A surface built from helices, where charged side chains lie among aromatic and aliphatic ones, poses an awkward chemical problem. A binder must cover the nonpolar groups while compensating the charges and amides that it strips of water. The site on human cytochrome c oxidase assembly factor 8 (COA8) was such a surface, and the binder was an antibody Fv. All structures here were predicted, and every binding outcome was computed from them, not measured.

Target sequence: APERGAERRDTAPSGVSRFCPPRKSCHDWIGPPDKYSNLRPVHFYIPENESPLEQKLRKLRQETQEWNQQFWANQNLTFSKEKEEFIHSRLKTKGLGLRTESGQKATLNAEEMADFYKEFLSKNFQKHMYYNRDWYKRNFAITFFMGKVALERIWNKLKQKQKKRSN

Starting design: VH: EVQLVESGGGLVQPGRSLRLSCAASGFTFEDYAMNWVRQAPGKGLEWVSGISHNSGDISYADSVQGRFTISRDNGKNSLYLQMNSLRAEDTALYFCAKDSRQFLGSGHFDVWGQGTMVTVSS VL: QSELTQPRSVSGSPGQSVTISCTGSSSNIGYGHMVHWYQQHPGKAPKLLISGNSERPSGVPDRFSGSKSGNTASLTISGLQAEDEADYYCQSYDWSLEGWVFGTGTDVTVL

Structure prediction before any mutation:
Amino acid sequence: APERGAERRDTAPSGVSRFCPPRKSCHDWIGPPDKYSNLRPVHFYIPENESPLEQKLRKLRQETQEWNQQFWANQNLTFSKEKEEFIHSRLKTKGLGLRTESGQKATLNAEEMADFYKEFLSKNFQKHMYYNRDWYKRNFAITFFMGKVALERIWNKLKQKQKKRSN
Amino acid sequence: EVQLVESGGGLVQPGRSLRLSCAASGFTFEDYAMNWVRQAPGKGLEWVSGISHNSGDISYADSVQGRFTISRDNGKNSLYLQMNSLRAEDTALYFCAKDSRQFLGSGHFDVWGQGTMVTVSS
Amino acid sequence: QSELTQPRSVSGSPGQSVTISCTGSSSNIGYGHMVHWYQQHPGKAPKLLISGNSERPSGVPDRFSGSKSGNTASLTISGLQAEDEADYYCQSYDWSLEGWVFGTGTDVTVL
């Protein structure tokens, strides 16, 4: 089974901005990576006889996916923005322009960039600690409901078997 | 039908205590987180406290931390708020709200009670 | 900050559209927590209007729509009607406070 939220290698086809599932799929399926989060969305199958418990599980999985995609899209944007601001600030402090004589964007050396990475990690430490806790809480809830759905399906099979024998 | 009915509000002097109750019906109470939200007269909504479905996770607004205690009795389908060391700024209509999820922070408030009024005045 | 910022009031004529903004921070809306919207008529309890940024519960007219971008969420009421005159509150969860936060509230007036 595909691993949800896992760091799978992206196979994003160039030029595909919106993914359309097969019209009558009977299974969940995985779409191309989202442009901003770089995560692959799961498109969930909705059976005709979905129980209230099955519906609750599906909605929880959908909401968890949306949350995770939003988090990483925001983090990727924040990282890019703060990196550029850091470079701008250090170039200004050195009295240098934003572009080299050849017109290319000026950069900082590896030692200077290490300062940015260190600052970014320190600044975002508490947020990432909470994200890890939230991720585990959400996945524990999903696993719990998957177990409840499995038991519901076993129970329904037993009731059908019992009903047939009494008839 | 899903219903939440608050009770236990009243007029009390500053420094005193009150205990609010919320009776739930029409849903499986033990599957959902529950919350208290208050609204001072003429003001907006302020979240007060929340409790997970099994009481394993509890959180309070900074304004009430250390003075209020949220609890639930899943056997009686009831949510409680013990309010100690009451202040004038605690004067508000207190609502009980059902979360759509088991855990704090992951859902929304899909059912609200009508509220019970707490007035803290000398 | 322990609250989300909303305009104090907005108004519109019947049939027009109004939009209510809800601005938070990187610890709530910007973190990726969903935004929910509640409608409150005078003397009544709040009622869920929009959940999960844009989902309408059963019974909520399709003239209500929600969206979110960055630190800001929006509620739009298209085709404003007299019964839409009420207070509107946004809500999100804040990881740094470990608690729910509500918006300051918006009084919608139908002219």

The prefixes H: and L: mark the binder's heavy and light chains, and residues without a prefix belong to the target. Numbering runs sequentially along each chain and follows no antibody scheme. Each round made one mutation in the template, the best design up to that point.

## Round 1: H:Asp31Arg

In simulations of the complex, the H:Asp31Arg variant was predicted to bind less favorably than the template. The mutation replaced a short acid in CDR-H1 with a long, positively charged side chain. Neither design could be placed reliably on the target, so no contacts could account for the result. H:Asp31 was retained.

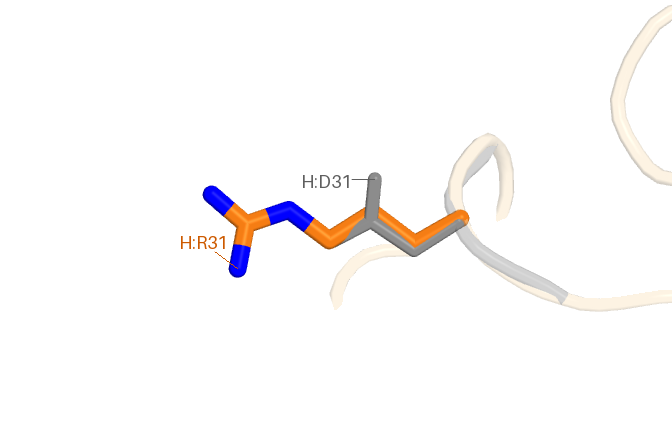
H:Asp31Arg is shown with the old binder laid onto the new pose, the old side chain gray and the new one orange, while target residues, blue in the close-ups, are too distant to be drawn here. These views use one predicted model apiece and draw its polar contacts as dashes; only those that persist from model to model count as bonds in the text.

## Round 2: L:Glu98Trp

The model indicated that L:Glu98Trp weakened the interface. A flexible acid in CDR-L3 gave way to a bulky indole, changing size and charge together. The binding orientation was uncertain both before and after, which left the cause open, and the starting design remained the template.

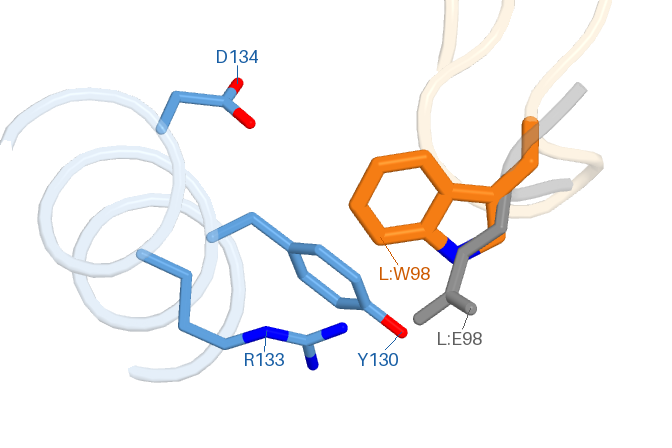
L:Glu98Trp is shown with target residues Tyr130, Arg133 and Asp134.

## Round 3: H:His53Phe

Predicted binding by the H:His53Phe variant far surpassed that of the template. With histidine at this CDR-H2 position, the binder had no dependable placement. With phenylalanine it took up a defined pose, the ring resting against Lys56, Leu60 and Phe145.

A leucine, an aromatic ring and the hydrocarbon stem of a lysine make a largely nonpolar patch, which probably suited a phenyl ring better than a polar imidazole. This variant became the template.

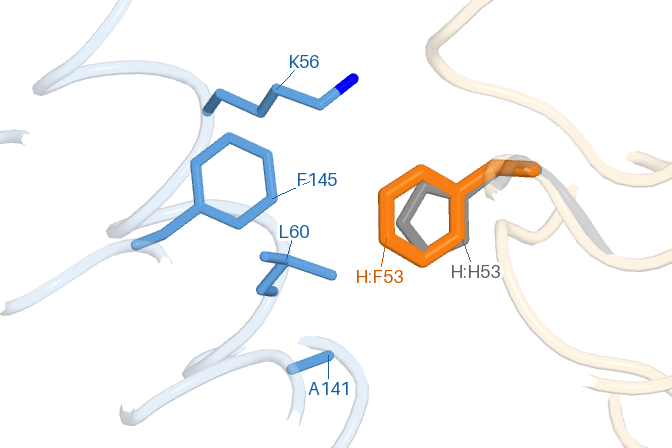
H:His53Phe is shown with target residues Lys56, Leu60, Ala141 and Phe145, the old binder laid onto the new pose.

## Round 4: L:Glu98Leu

When L:Glu98Leu was introduced, the computed verdict was essentially no change in binding. In the template, the glutamate lay against Tyr130, hydrogen-bonded to it and formed a salt bridge with Arg133. Leucine kept only the packing against Tyr130, while elsewhere H:Gln102 came into contact with Lys59.

The carboxylate's polar bonds therefore seemed to bring little net benefit, perhaps because they only just repaid the cost of removing water from the charge. The template was unchanged.

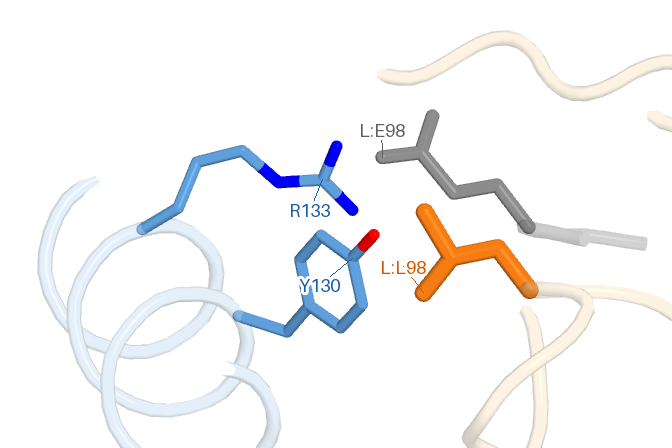
L:Glu98Leu is shown with target residues Tyr130 and Arg133.

## Round 5: L:Tyr31Glu

In simulations, the L:Tyr31Glu variant was predicted to bind about as favorably as the template. The CDR-L1 tyrosine had leaned on Lys127, whereas the glutamate sat against Ala73 and Leu77 and made a backbone hydrogen bond to Asn74.

The backbone of L:Ser26 also bonded to Asn74, and L:Trp95 gained contact with Gln70 and Phe71, but H:Gln102 lost a hydrogen bond and packing with Glu63. These gains and losses apparently offset one another, and L:Tyr31 stayed.

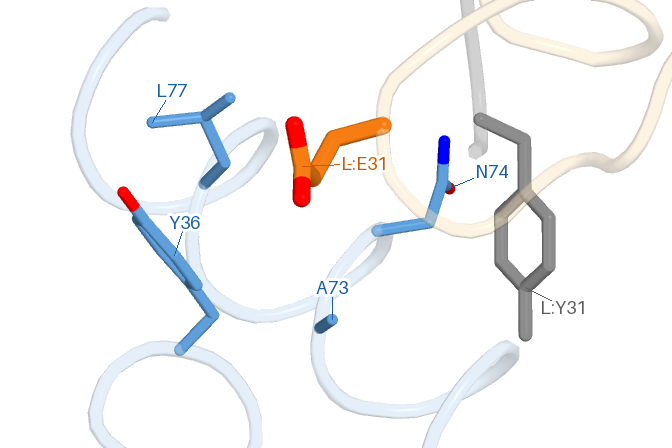
L:Tyr31Glu is shown with target residues Tyr36, Ala73, Asn74 and Leu77, the old binder laid onto the new pose.

## Round 6: L:Glu98Met

According to the model, L:Glu98Met left the interface about as strong as before. Methionine kept the contact with Tyr130 but gave up the glutamate's hydrogen bond to it and the salt bridge with Arg133. As with leucine, shedding the charge may have compensated for losing its bonds. The mutation was not carried forward.

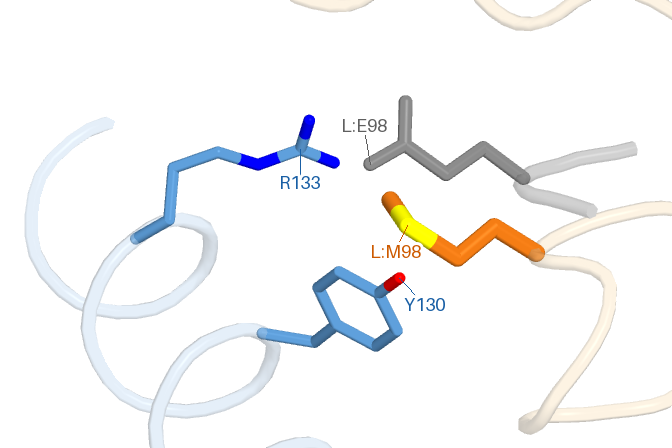
L:Glu98Met is shown with target residues Tyr130 and Arg133.

## Round 7: L:Glu98Gln

Computed binding by the L:Glu98Gln variant surpassed that of the template. Glutamine still lay against Tyr130, though without the hydrogen bond, and it replaced the salt bridge to Arg133 with a hydrogen bond. Elsewhere, H:Phe103 lost contact with Leu60.

A plausible reading was that the amide kept a polar link to Arg133, which leucine and methionine could not offer, without holding a negative charge at the interface near Asp134. This variant became the template.

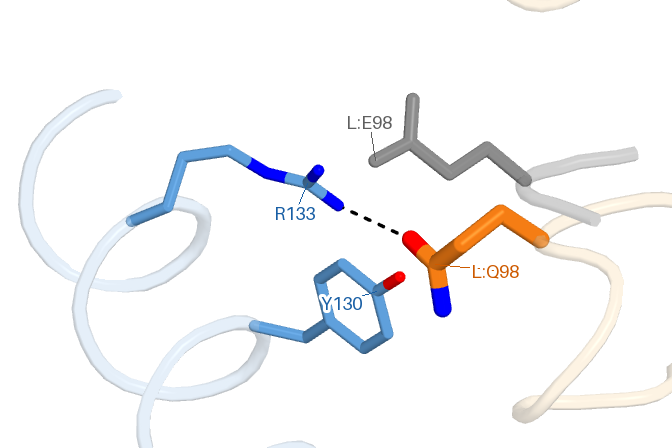
L:Glu98Gln is shown with target residues Tyr130 and Arg133.

## Round 8: H:Gln102Met

With H:Gln102Met introduced, the prediction was for no appreciable change in binding. The CDR-H3 glutamine had touched Leu60 and Glu63, with hydrogen bonds from its side chain to Glu63 and the backbone of Lys59. Methionine lost those bonds, kept the packing and its own backbone hydrogen bond to Glu63, and reached Lys56.

Leu60 also gained contact with H:Phe103 while losing it with H:Phe53. Broader packing seemed to substitute for the amide's bonds, and the template stood.

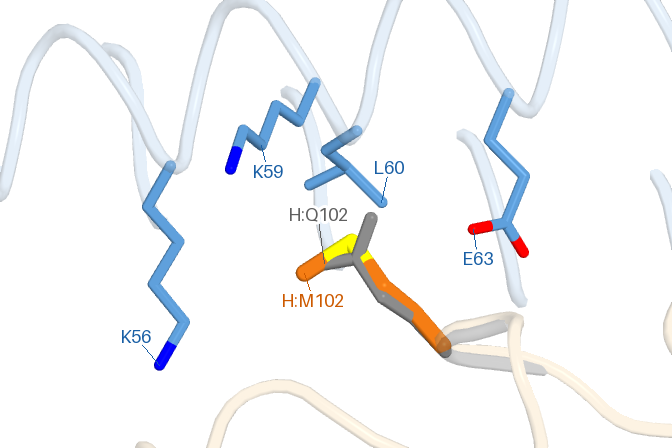
H:Gln102Met is shown with target residues Lys56, Lys59, Leu60 and Glu63.

## Round 9: H:Gln102Tyr

In the simulated complex, the H:Gln102Tyr variant was predicted to bind about as well as the template. The ring spread across Lys56, Lys59, Leu60 and Glu63, the backbone hydrogen bond to Glu63 survived, and H:Phe103 gained contact with Ala141. The wider coverage came at the price of the glutamine's side-chain hydrogen bonds, apparently an even trade for tyrosine. The mutation was not adopted.

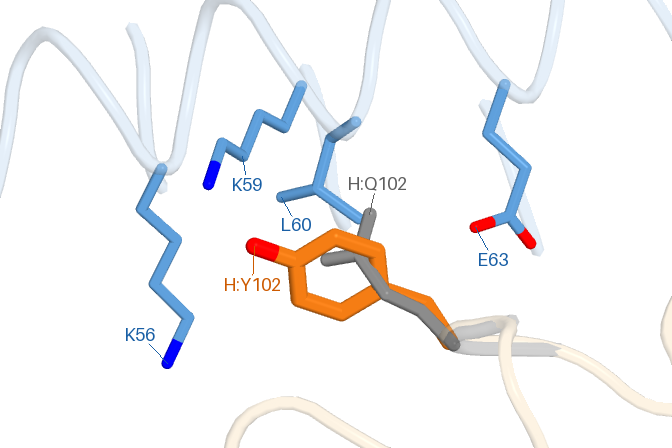
H:Gln102Tyr is shown with target residues Lys56, Lys59, Leu60 and Glu63.

## Round 10: H:Phe53Gln

The model indicated that H:Phe53Gln weakened the interface. Where the ring had been seated against Lys56, Leu60 and Phe145, glutamine only grazed Leu60 and Ala141. H:Phe103 picked up contact with those same residues, but H:Gln102 lost a hydrogen bond to Glu63 and L:Tyr31 no longer rested on Gln75.

Together with the histidine result, this suggested that the patch favored a nonpolar ring over a polar side chain. H:Phe53 was retained.

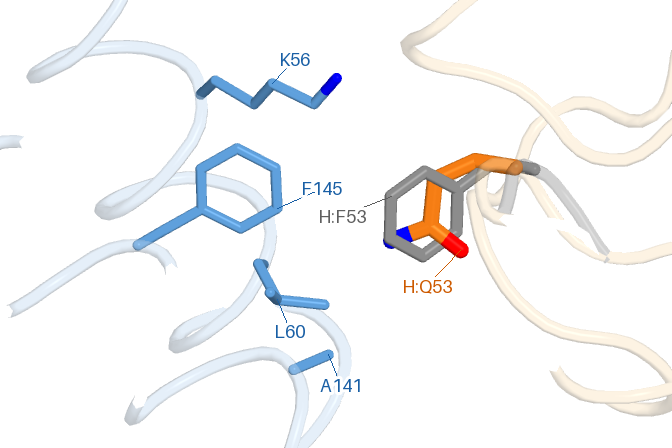
H:Phe53Gln is shown with target residues Lys56, Leu60, Ala141 and Phe145.

## Round 11: H:Gln102Phe

Predicted binding by the H:Gln102Phe variant slightly surpassed that of the template. Phenylalanine gave up the amide's hydrogen bonds, kept the backbone bond to Glu63, and extended the packing from Leu60 and Glu63 to Lys56 and Lys59.

Tyrosine had touched the same residues, so the contacts did not explain the small advantage. Its hydroxyl may have carried a desolvation cost that phenylalanine avoided. The H:Gln102Phe variant became the template.

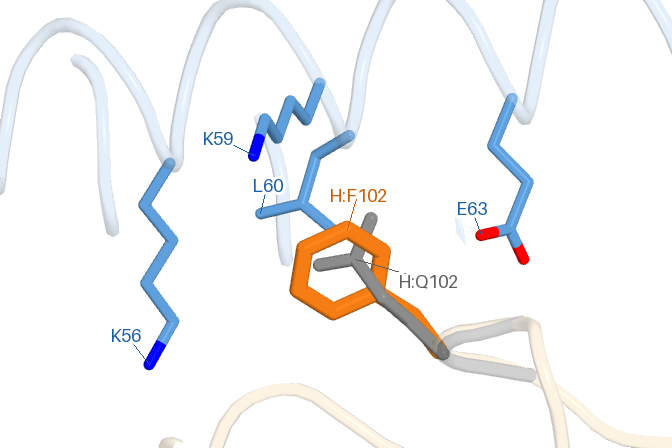
H:Gln102Phe is shown with target residues Lys56, Lys59, Leu60 and Glu63.

## Round 12: L:Gly32Thr

When L:Gly32Thr was introduced, modelled binding stayed about the same. The CDR-L1 glycine had only brushed Gln70 and Asn74. Threonine fitted against Gln70, Ala73 and Asn74, and both its backbone and its side chain hydrogen-bonded to Gln70.

Its neighbor L:Tyr31 gained a backbone hydrogen bond to Asn74 and contact with Leu77 and Thr78, but lost its hold on Gln75 and Lys127. That rearrangement may have cancelled the local gains, and L:Gly32 stayed.

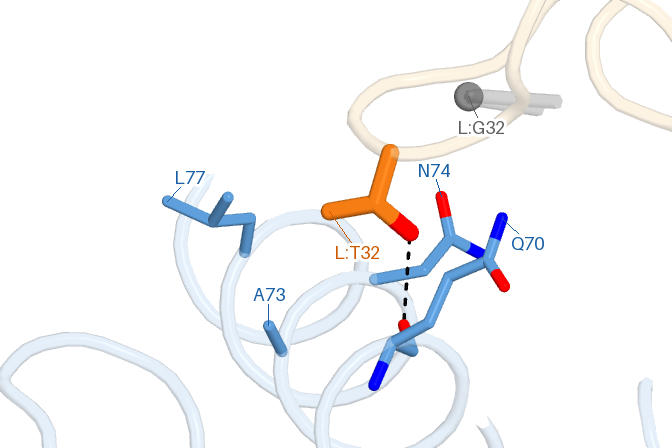
L:Gly32Thr is shown with target residues Gln70, Ala73, Asn74 and Leu77.

## Round 13: L:Trp95Arg

In simulations, the L:Trp95Arg variant was predicted to bind less favorably than the template. The CDR-L3 tryptophan had covered Lys127 and Tyr130. Arginine kept the Tyr130 contact and formed a salt bridge with Asp134, but it also brought its positive charge close to Arg133.

New hydrogen bonds joined H:Ser106 to Arg138 and the CDR-L1 backbone to Gln70 and Asn74, while L:Tyr31 lost its packing against Asn74 and its interactions with Gln75. Repulsion and lost aromatic packing probably outweighed the added bonds. L:Trp95 was retained.

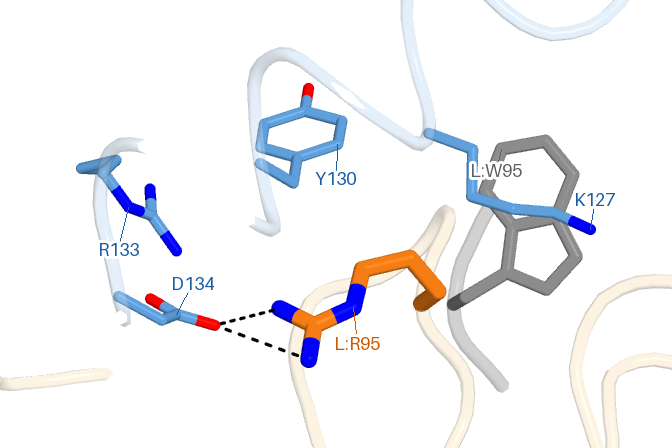
L:Trp95Arg is shown with target residues Lys127, Tyr130, Arg133 and Asp134.

## Round 14: L:Gln98Tyr

According to the model, L:Gln98Tyr weakened the interface. Tyrosine still met Tyr130 but lost the hydrogen bond to Arg133, and L:Trp95 lost its own contact with Tyr130. A large ring here may have crowded that neighbor, which would also fit the earlier result with tryptophan. The template kept L:Gln98.

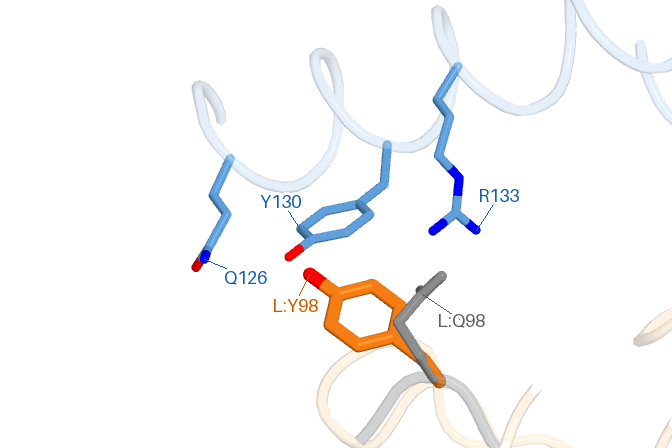
L:Gln98Tyr is shown with target residues Gln126, Tyr130 and Arg133.

## The resulting design

The best design of the series was the round 11 variant, which carried H:His53Phe, H:Gln102Phe and L:Glu98Gln. It had a confidently modelled interface and was predicted to bind far better than the start.

Final design: VH: EVQLVESGGGLVQPGRSLRLSCAASGFTFEDYAMNWVRQAPGKGLEWVSGISFNSGDISYADSVQGRFTISRDNGKNSLYLQMNSLRAEDTALYFCAKDSRFFLGSGHFDVWGQGTMVTVSS VL: QSELTQPRSVSGSPGQSVTISCTGSSSNIGYGHMVHWYQQHPGKAPKLLISGNSERPSGVPDRFSGSKSGNTASLTISGLQAEDEADYYCQSYDWSLQGWVFGTGTDVTVL

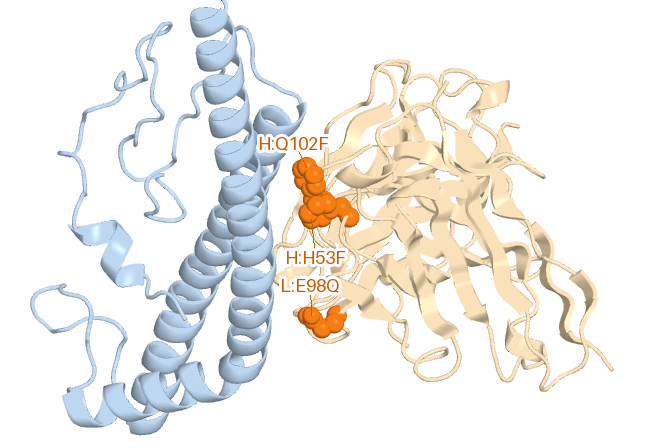
The whole final complex is shown with the target pale blue, the binder pale orange and the side chains that differ from the start as orange spheres.

## What the target favored

On the heavy chain, the predictions favored nonpolar rings: above all H:Phe53 against Lys56, Leu60 and Phe145, and by a slight margin H:Phe102 along the helix from Lys56 to Glu63. H:Phe103 covered Lys137, Arg138 and Ala141 and, like H:Phe102, bonded to Glu63 through its backbone. Salt bridges accompanied these rings, joining H:Asp31 to Lys56, H:Arg101 to Glu66 and H:Asp57 to Lys137, although H:Asp57 also lay near the like charge of Asp134.

On the light chain, the predictions favored aromatic L:Trp95 against Lys127 and Tyr130, and a neutral amide, L:Gln98, linked to Arg133. The mutations at L:Tyr31 and L:Gly32 rearranged contacts without a computed gain. The choices to avoid, as modelled, were polar replacements for H:Phe53, bulky aromatics in place of L:Gln98, and arginine in place of H:Asp31 or L:Trp95, both of which faced basic target residues.